Q: How does a binder cover a greasy helical patch while also satisfying the acidic and basic side chains around its rim? That is the problem on this DUF982 domain-containing protein from Hyphomicrobiales.

The target is: MWFQPPVSVMTDKPGLSISISSVERAAEQLLTWQESGPKWRLAVAACLDALGGKGTPDQARAAFVDAAKECGMWLGG

The starting nanobody is: EVQLVESGGGVVQPGGSLRLSCAASGFTFSNYFMSWVRQAPGKGPEWVSSIEKDGSFTLYADSVKGRFTISRDNSKNTLYLQMNSLRPEDTALYYCARDFVRLLLGRKGYSSQGTLVTVSS

Structure prediction before any mutation:
Amino acid sequence: MWFQPPVSVMTDKPGLSISISSVERAAEQLLTWQESGPKWRLAVAACLDALGGKGTPDQARAAFVDAAKECGMWLGG
Amino acid sequence: EVQLVESGGGVVQPGGSLRLSCAASGFTFSNYFMSWVRQAPGKGPEWVSSIEKDGSFTLYADSVKGRFTISRDNSKNTLYLQMNSLRPEDTALYYCARDFVRLLLGRKGYSSQGTLVTVSS
Repeated sequence: MWFQPPVSVMTDKPGLSISISSVERAAEQLLTWQESGPKWRLAVAACLDALGGKGTPDQARAAFVDAAKECGMWLGG
Repeated sequence: EVQLVESGGGVVQPGGSLRLSCAASGFTFSNYFMSWVRQAPGKGPEWVSSIEKDGSFTLYADSVKGRFTISRDNSKNTLYLQMNSLRPEDTALYYCARDFVRLLLGRKGYSSQGTLVTVSS
């Protein structure tokens, strides 16, 4: 399930980022983050909703951006 | 080396209850968000429920809300699913998983072999 524009997030390698442009990749990325604040919880739920046909990829993207900002991993998008 | 072994499946009548257990080894269980995924005969995998590392946050599919309860005991490295008010449509192989996304996509994601739950009269 694709979304645009891609969301850029930090990796564990200094100076390297990745672009996330699908709900599946966003969900996988969320599971790698150590912190699980309120926005993280909403993003996991939004990804599950989209994958289950109850939500949209754009809703999952917006929630993923909020989660990335919450844990300090967001770079753009 | 990562192992997830579930138990507690079986045959039960509609309206009955079962409790699934999933014993984890080979990794630090308390560091991982954990999930139950099920697959009914002839259907694709369906996410059932998830629980955060410390148990403080739980999620349920609409189809099981109010009937199923996920829990964990990090001191025993064990994940649980209490299934009440079972219906024939709950008949499936039930998997516990560390990475529910990969399992939903039909890929390897550190999941168990599955335990069969059959709900029939």

A: It has to match both shape and charge. Every structure and effect here is computed, with no experimental confirmation. Numbering runs sequentially along each chain, not by an antibody scheme. Each mutant is built on the best binder so far, the incumbent, and compared with it.

Q: Is F33I with V101Y worth making?

A: Probably not; predicted binding falls sharply. F33 in CDR1 rests against target L31 and W40, and V101 in CDR3 against target E24, A27 and E28. The mutant has no reliable placement, so neither substitution can be singled out.

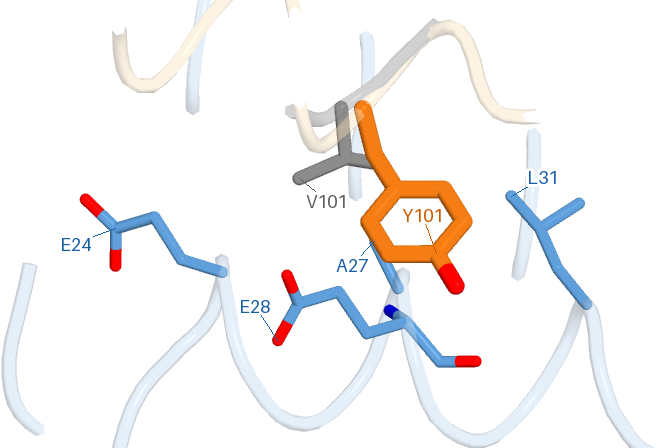
V101Y overlaid on the earlier pose, with the old side chain gray, the new one orange, and target E24, A27, E28 and L31 blue. Each close-up shows one of several predicted models, with close polar atoms joined by dashes; some don't hold up in repeat predictions, and the text doesn't count them.

Q: Does F57D with R102K compromise binding?

A: Yes, severely, in the prediction. F57 in CDR2 lies against target R41, while R102 in CDR3 grazes target E28. Aspartate could in principle pair with arginine, but it removes the ring, and no dependable complex emerges.

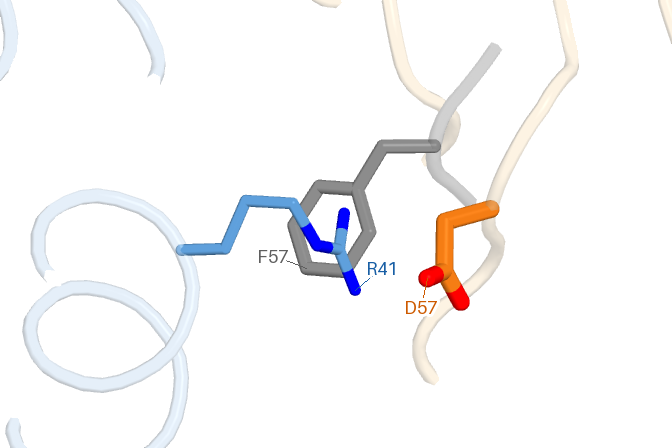
F57D beside target R41.

Q: Does K53M with V101Y strengthen binding?

A: Yes, predicted binding strengthens, making this the incumbent. In CDR2, M53 gives up lysine's hydrogen bond to the target's Q34 backbone and only brushes its S36. Y101 keeps valine's contacts and also reaches target L31. Binder L59 gains target A45, binder F100 gains target A27 and V44, and binder D99 no longer sits near the like-charged target E28. Broader nonpolar coverage may explain the gain, though the substitutions' shares are unknown.

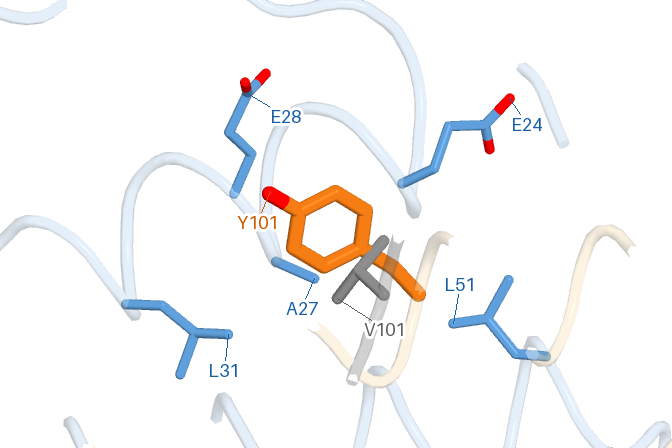
V101Y among target E24, A27, E28, L31 and L51.

Q: Does F57H with R98N improve binding?

A: No, it is predicted to be much worse. Histidine offers target R41 a smaller, more polar ring, and R98, at the base of CDR3, only skims target L31 to begin with. The new contacts cannot be trusted.

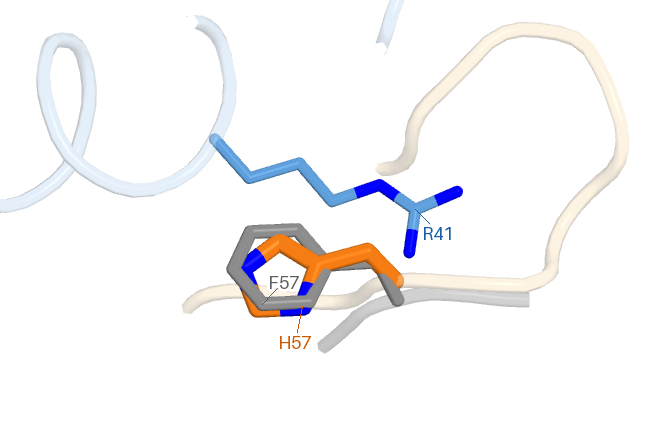
F57H beside target R41.

Q: Does E52T strengthen, weaken or preserve binding?

A: It weakens it greatly, by this prediction. E52 in CDR2 hydrogen-bonds to target S36, leans on W40 and forms a salt bridge with R41. Short, neutral threonine cannot supply that bridge, which may be why the binder finds no settled position.

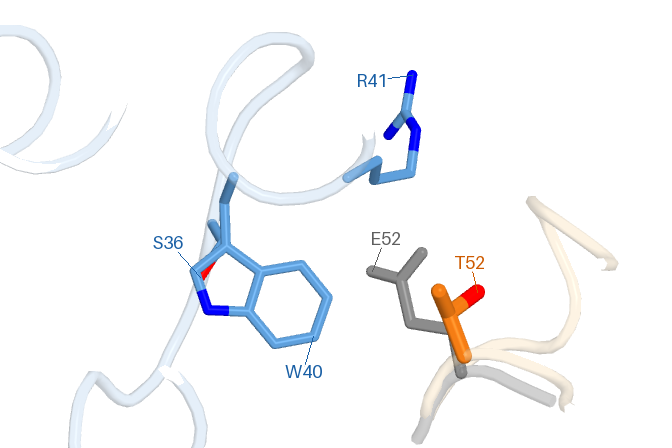
E52T with target S36, W40 and R41.

Q: Which binds more tightly, F33L or the incumbent?

A: The incumbent, by a wide predicted margin. F33 nestles against target L31, W40 and V44. Leucine is also hydrophobic but yields no convincing complex, suggesting that the ring's shape matters.

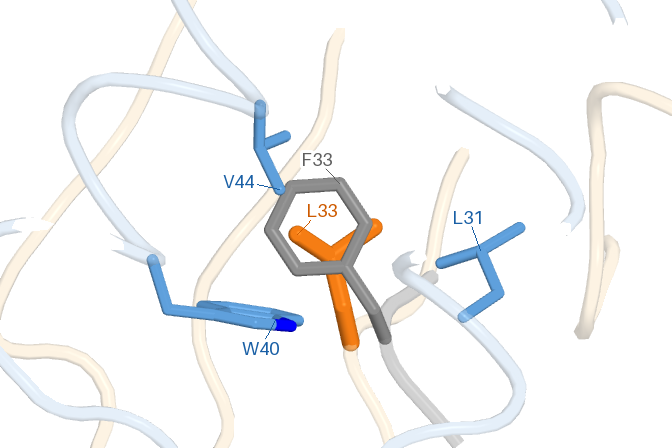
F33L with target L31, W40 and V44.

Q: Would F33W with E52G be worthwhile?

A: Probably not; a large loss is predicted, with no reliable pose. Tryptophan may crowd the target's hydrophobic patch, while glycine removes the side chain that engages target S36 and R41.

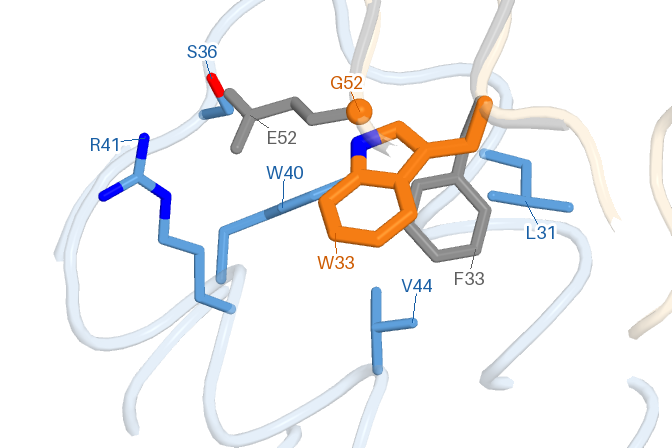
F33W and E52G overlaid on the earlier pose, with target L31, S36, W40, R41 and V44.

Q: Does F33I with L105R compromise binding?

A: Yes, modelled binding drops steeply, and the placement is uncertain. The binder again loses its ring at 33. L105 in CDR3 touches target E24, and any attraction arginine might add there does not rescue the pair.

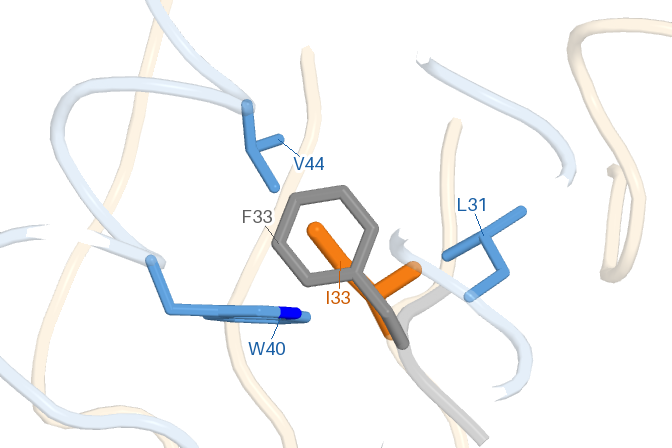
F33I with target L31, W40 and V44.

Q: Does E52Y with M53K strengthen binding?

A: No, predicted binding gets far weaker, with no clear pose. Lysine restores the starting residue, which is compatible with docking, so suspicion falls mainly on tyrosine replacing the acid that pairs with target R41.

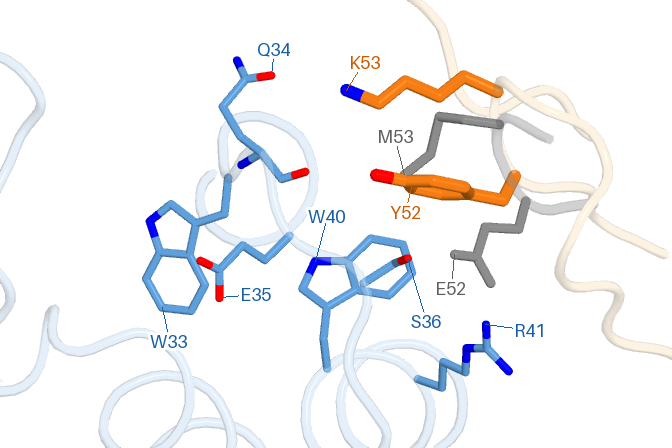
E52Y and M53K near target Q34, E35, S36, W40 and R41.

Q: Does E52D with R98I improve binding?

A: Yes, according to the prediction, and both substitutions join the incumbent. The shorter D52 loses contact with target W40 but keeps the S36 hydrogen bond and R41 salt bridge. I98, like arginine, only grazes target L31, while binder M53 now settles against target Q34 and E35. The shorter acid may let CDR2 sit closer, but neither substitution is tested alone.

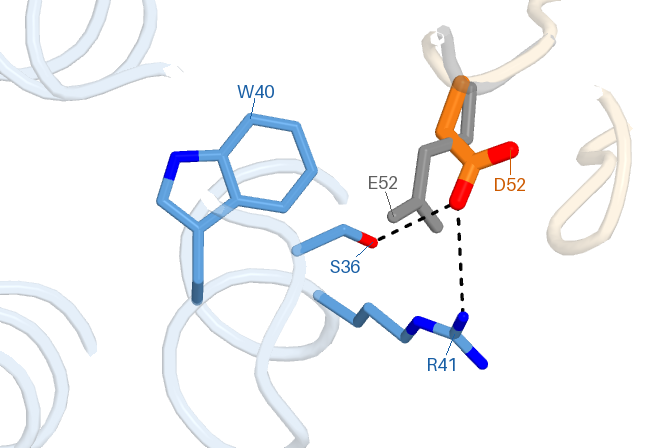
E52D with target S36, W40 and R41.

Q: What is your estimate for G109S: stronger, weaker or unchanged?

A: Stronger, as computed, so it becomes the incumbent. Neither glycine nor serine at this position late in CDR3 makes a consistent target contact, so contacts do not explain the gain.

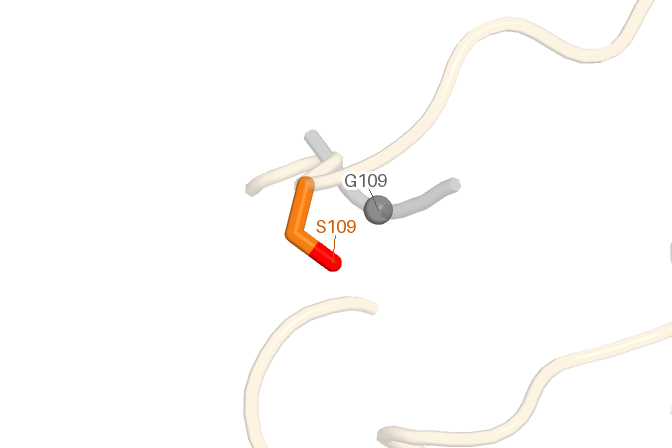
G109S, with no target residue close enough to draw.

Q: Which binds more tightly, Y101F with L104T or the incumbent?

A: The incumbent is predicted to, by far. Phenylalanine removes a hydroxyl from the side chain spanning target E24, A27, E28 and L31, and threonine replaces the CDR3 leucine touching target L51. Without a trustworthy pose, either could be responsible.

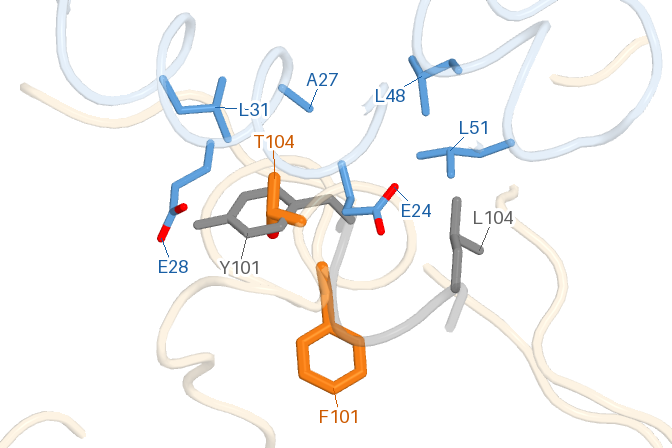
Y101F and L104T overlaid on the earlier pose, with target E24, A27, E28, L31, L48 and L51.

Q: Is D52K with S56W worth it?

A: Probably not; expected binding falls heavily, and docking is uncertain. Lysine puts a positive charge where target R41 had an acidic partner, and bulky tryptophan replaces the CDR2 serine that hydrogen-bonds to the same arginine. Both plausibly hurt.

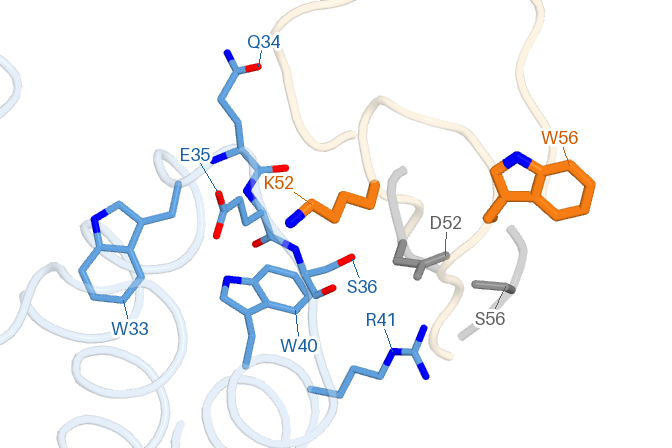
D52K and S56W near target Q34, E35, S36, W40 and R41.

Q: Does Y101F alone compromise binding?

A: Yes, the predicted loss is large. The ring keeps target A27 and L31 but leaves E24 and E28 for L48 and L51. Binder F100 meanwhile loses target A27, V44 and L51. Tyrosine's hydroxyl may hold the ring near the polar rim, leaving the greasy center to F100.

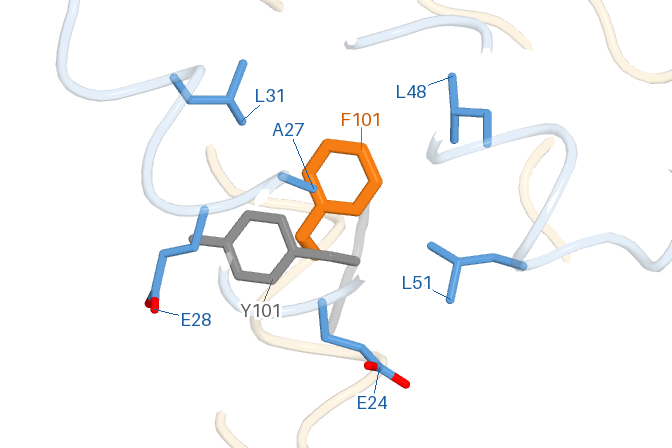
Y101F among target E24, A27, E28, L31, L48 and L51.

Q: Does N31D with D52G strengthen binding?

A: No, modelled binding is much weaker, with no dependable pose. N31 in CDR1 merely brushes target Q34, so losing D52's links to target S36 and R41 seems the likelier cause.

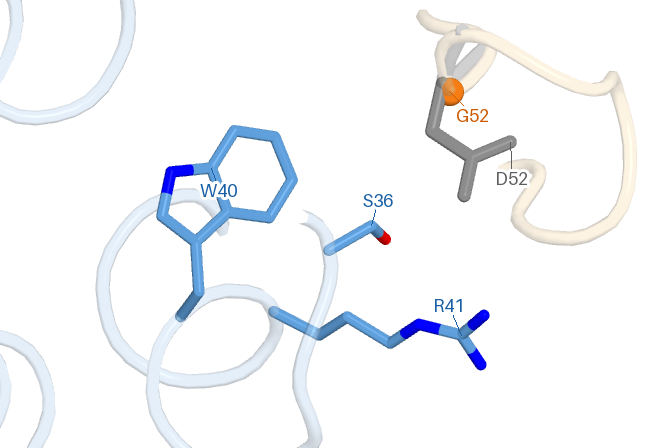
D52G overlaid on the earlier pose, with target S36, W40 and R41.

Q: Does F57K improve binding?

A: No, it is predicted to be far worse. F57 covers target W40 and R41 in the incumbent. Lysine lacks that flat surface and may repel the arginine, which could explain the uncertain placement.

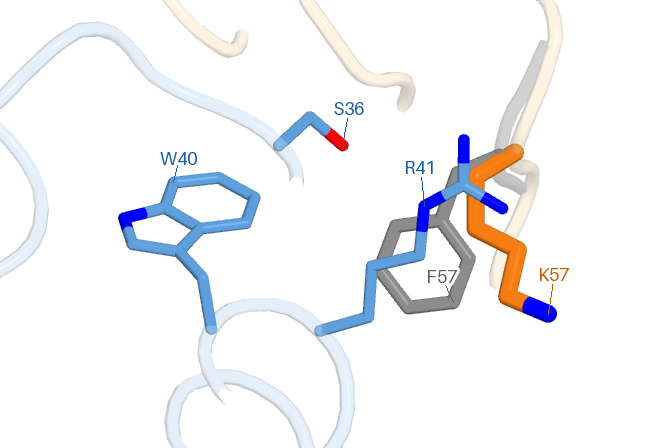
F57K with target S36, W40 and R41.

Q: Would S56F with L104V strengthen, weaken or preserve binding?

A: Weaken it substantially, by this prediction. Phenylalanine cannot make serine's hydrogen bond to target R41, and valine may fall short of target L51. No credible complex separates the two effects.

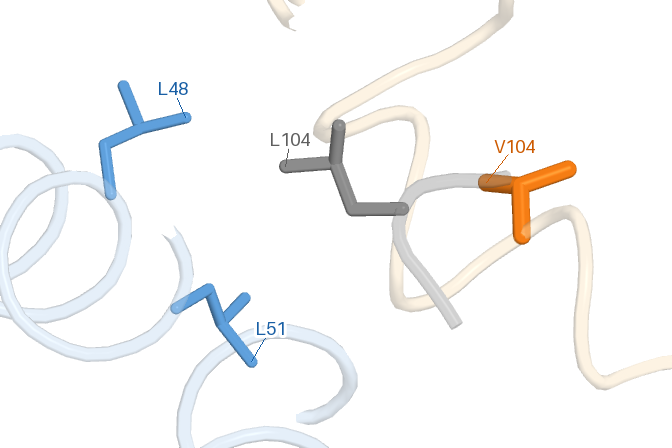
L104V beside target L48 and L51.

Q: Which binds more tightly, F33W alone or the incumbent?

A: The incumbent, with a large predicted lead. The mutant has no secure pose, perhaps because tryptophan is too big for phenylalanine's space against target L31, W40 and V44.

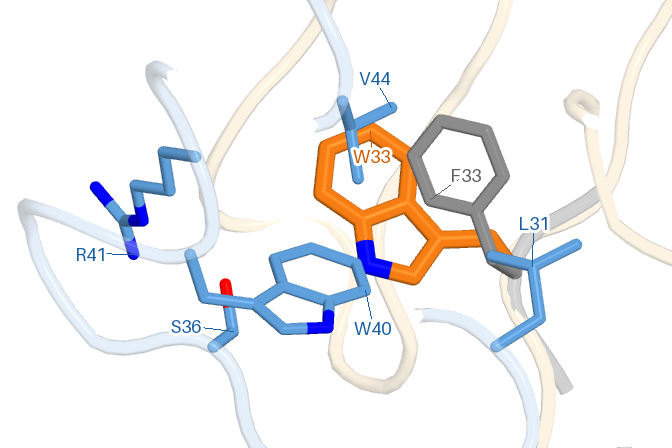
F33W overlaid on the earlier pose, with target L31, S36, W40, R41 and V44.

Q: Which design comes out best overall?

A: The one carrying E52D, K53M, R98I, V101Y and G109S. Its interface is confidently modelled, and it is predicted to bind far better than the start.

Its sequence is: EVQLVESGGGVVQPGGSLRLSCAASGFTFSNYFMSWVRQAPGKGPEWVSSIDMDGSFTLYADSVKGRFTISRDNSKNTLYLQMNSLRPEDTALYYCAIDFYRLLLGRKSYSSQGTLVTVSS

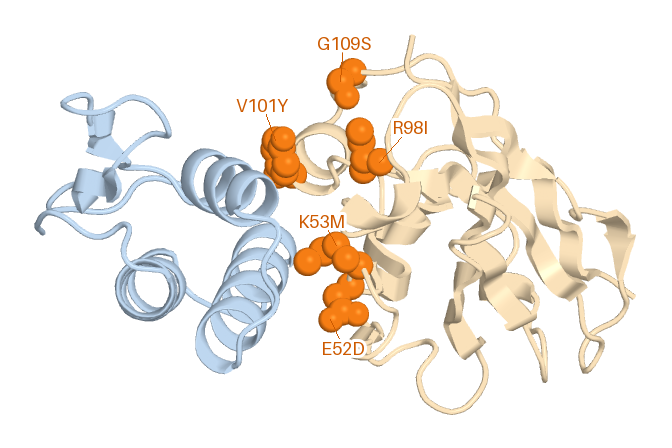
The final complex, with the target pale blue, the binder pale orange and side chains that differ from the start as orange spheres.

Q: So what does this target want from a binder?

A: The predictions favor an aromatic center with a matched polar edge. Binder F33 covers target L31, W40 and V44, binder F57 lies on target W40 and R41, and binder F100 spans the hydrophobic patch, flanked by W47 and L104 of the binder. Position 101 favors tyrosine, hydroxyl included, beside target E24 and E28.

At the edge, the predictions favor an acid at binder 52 for target S36 and R41. Binder S56 also hydrogen-bonds to that arginine, though it and L104 are only changed alongside other residues. Binder D62 and R102 add salt bridges to target K54 and E28, respectively.

The changes to avoid, on this evidence, are aliphatic or larger residues at 33, polar or charged ones at 57, phenylalanine at 101, and anything that removes the negative charge at 52.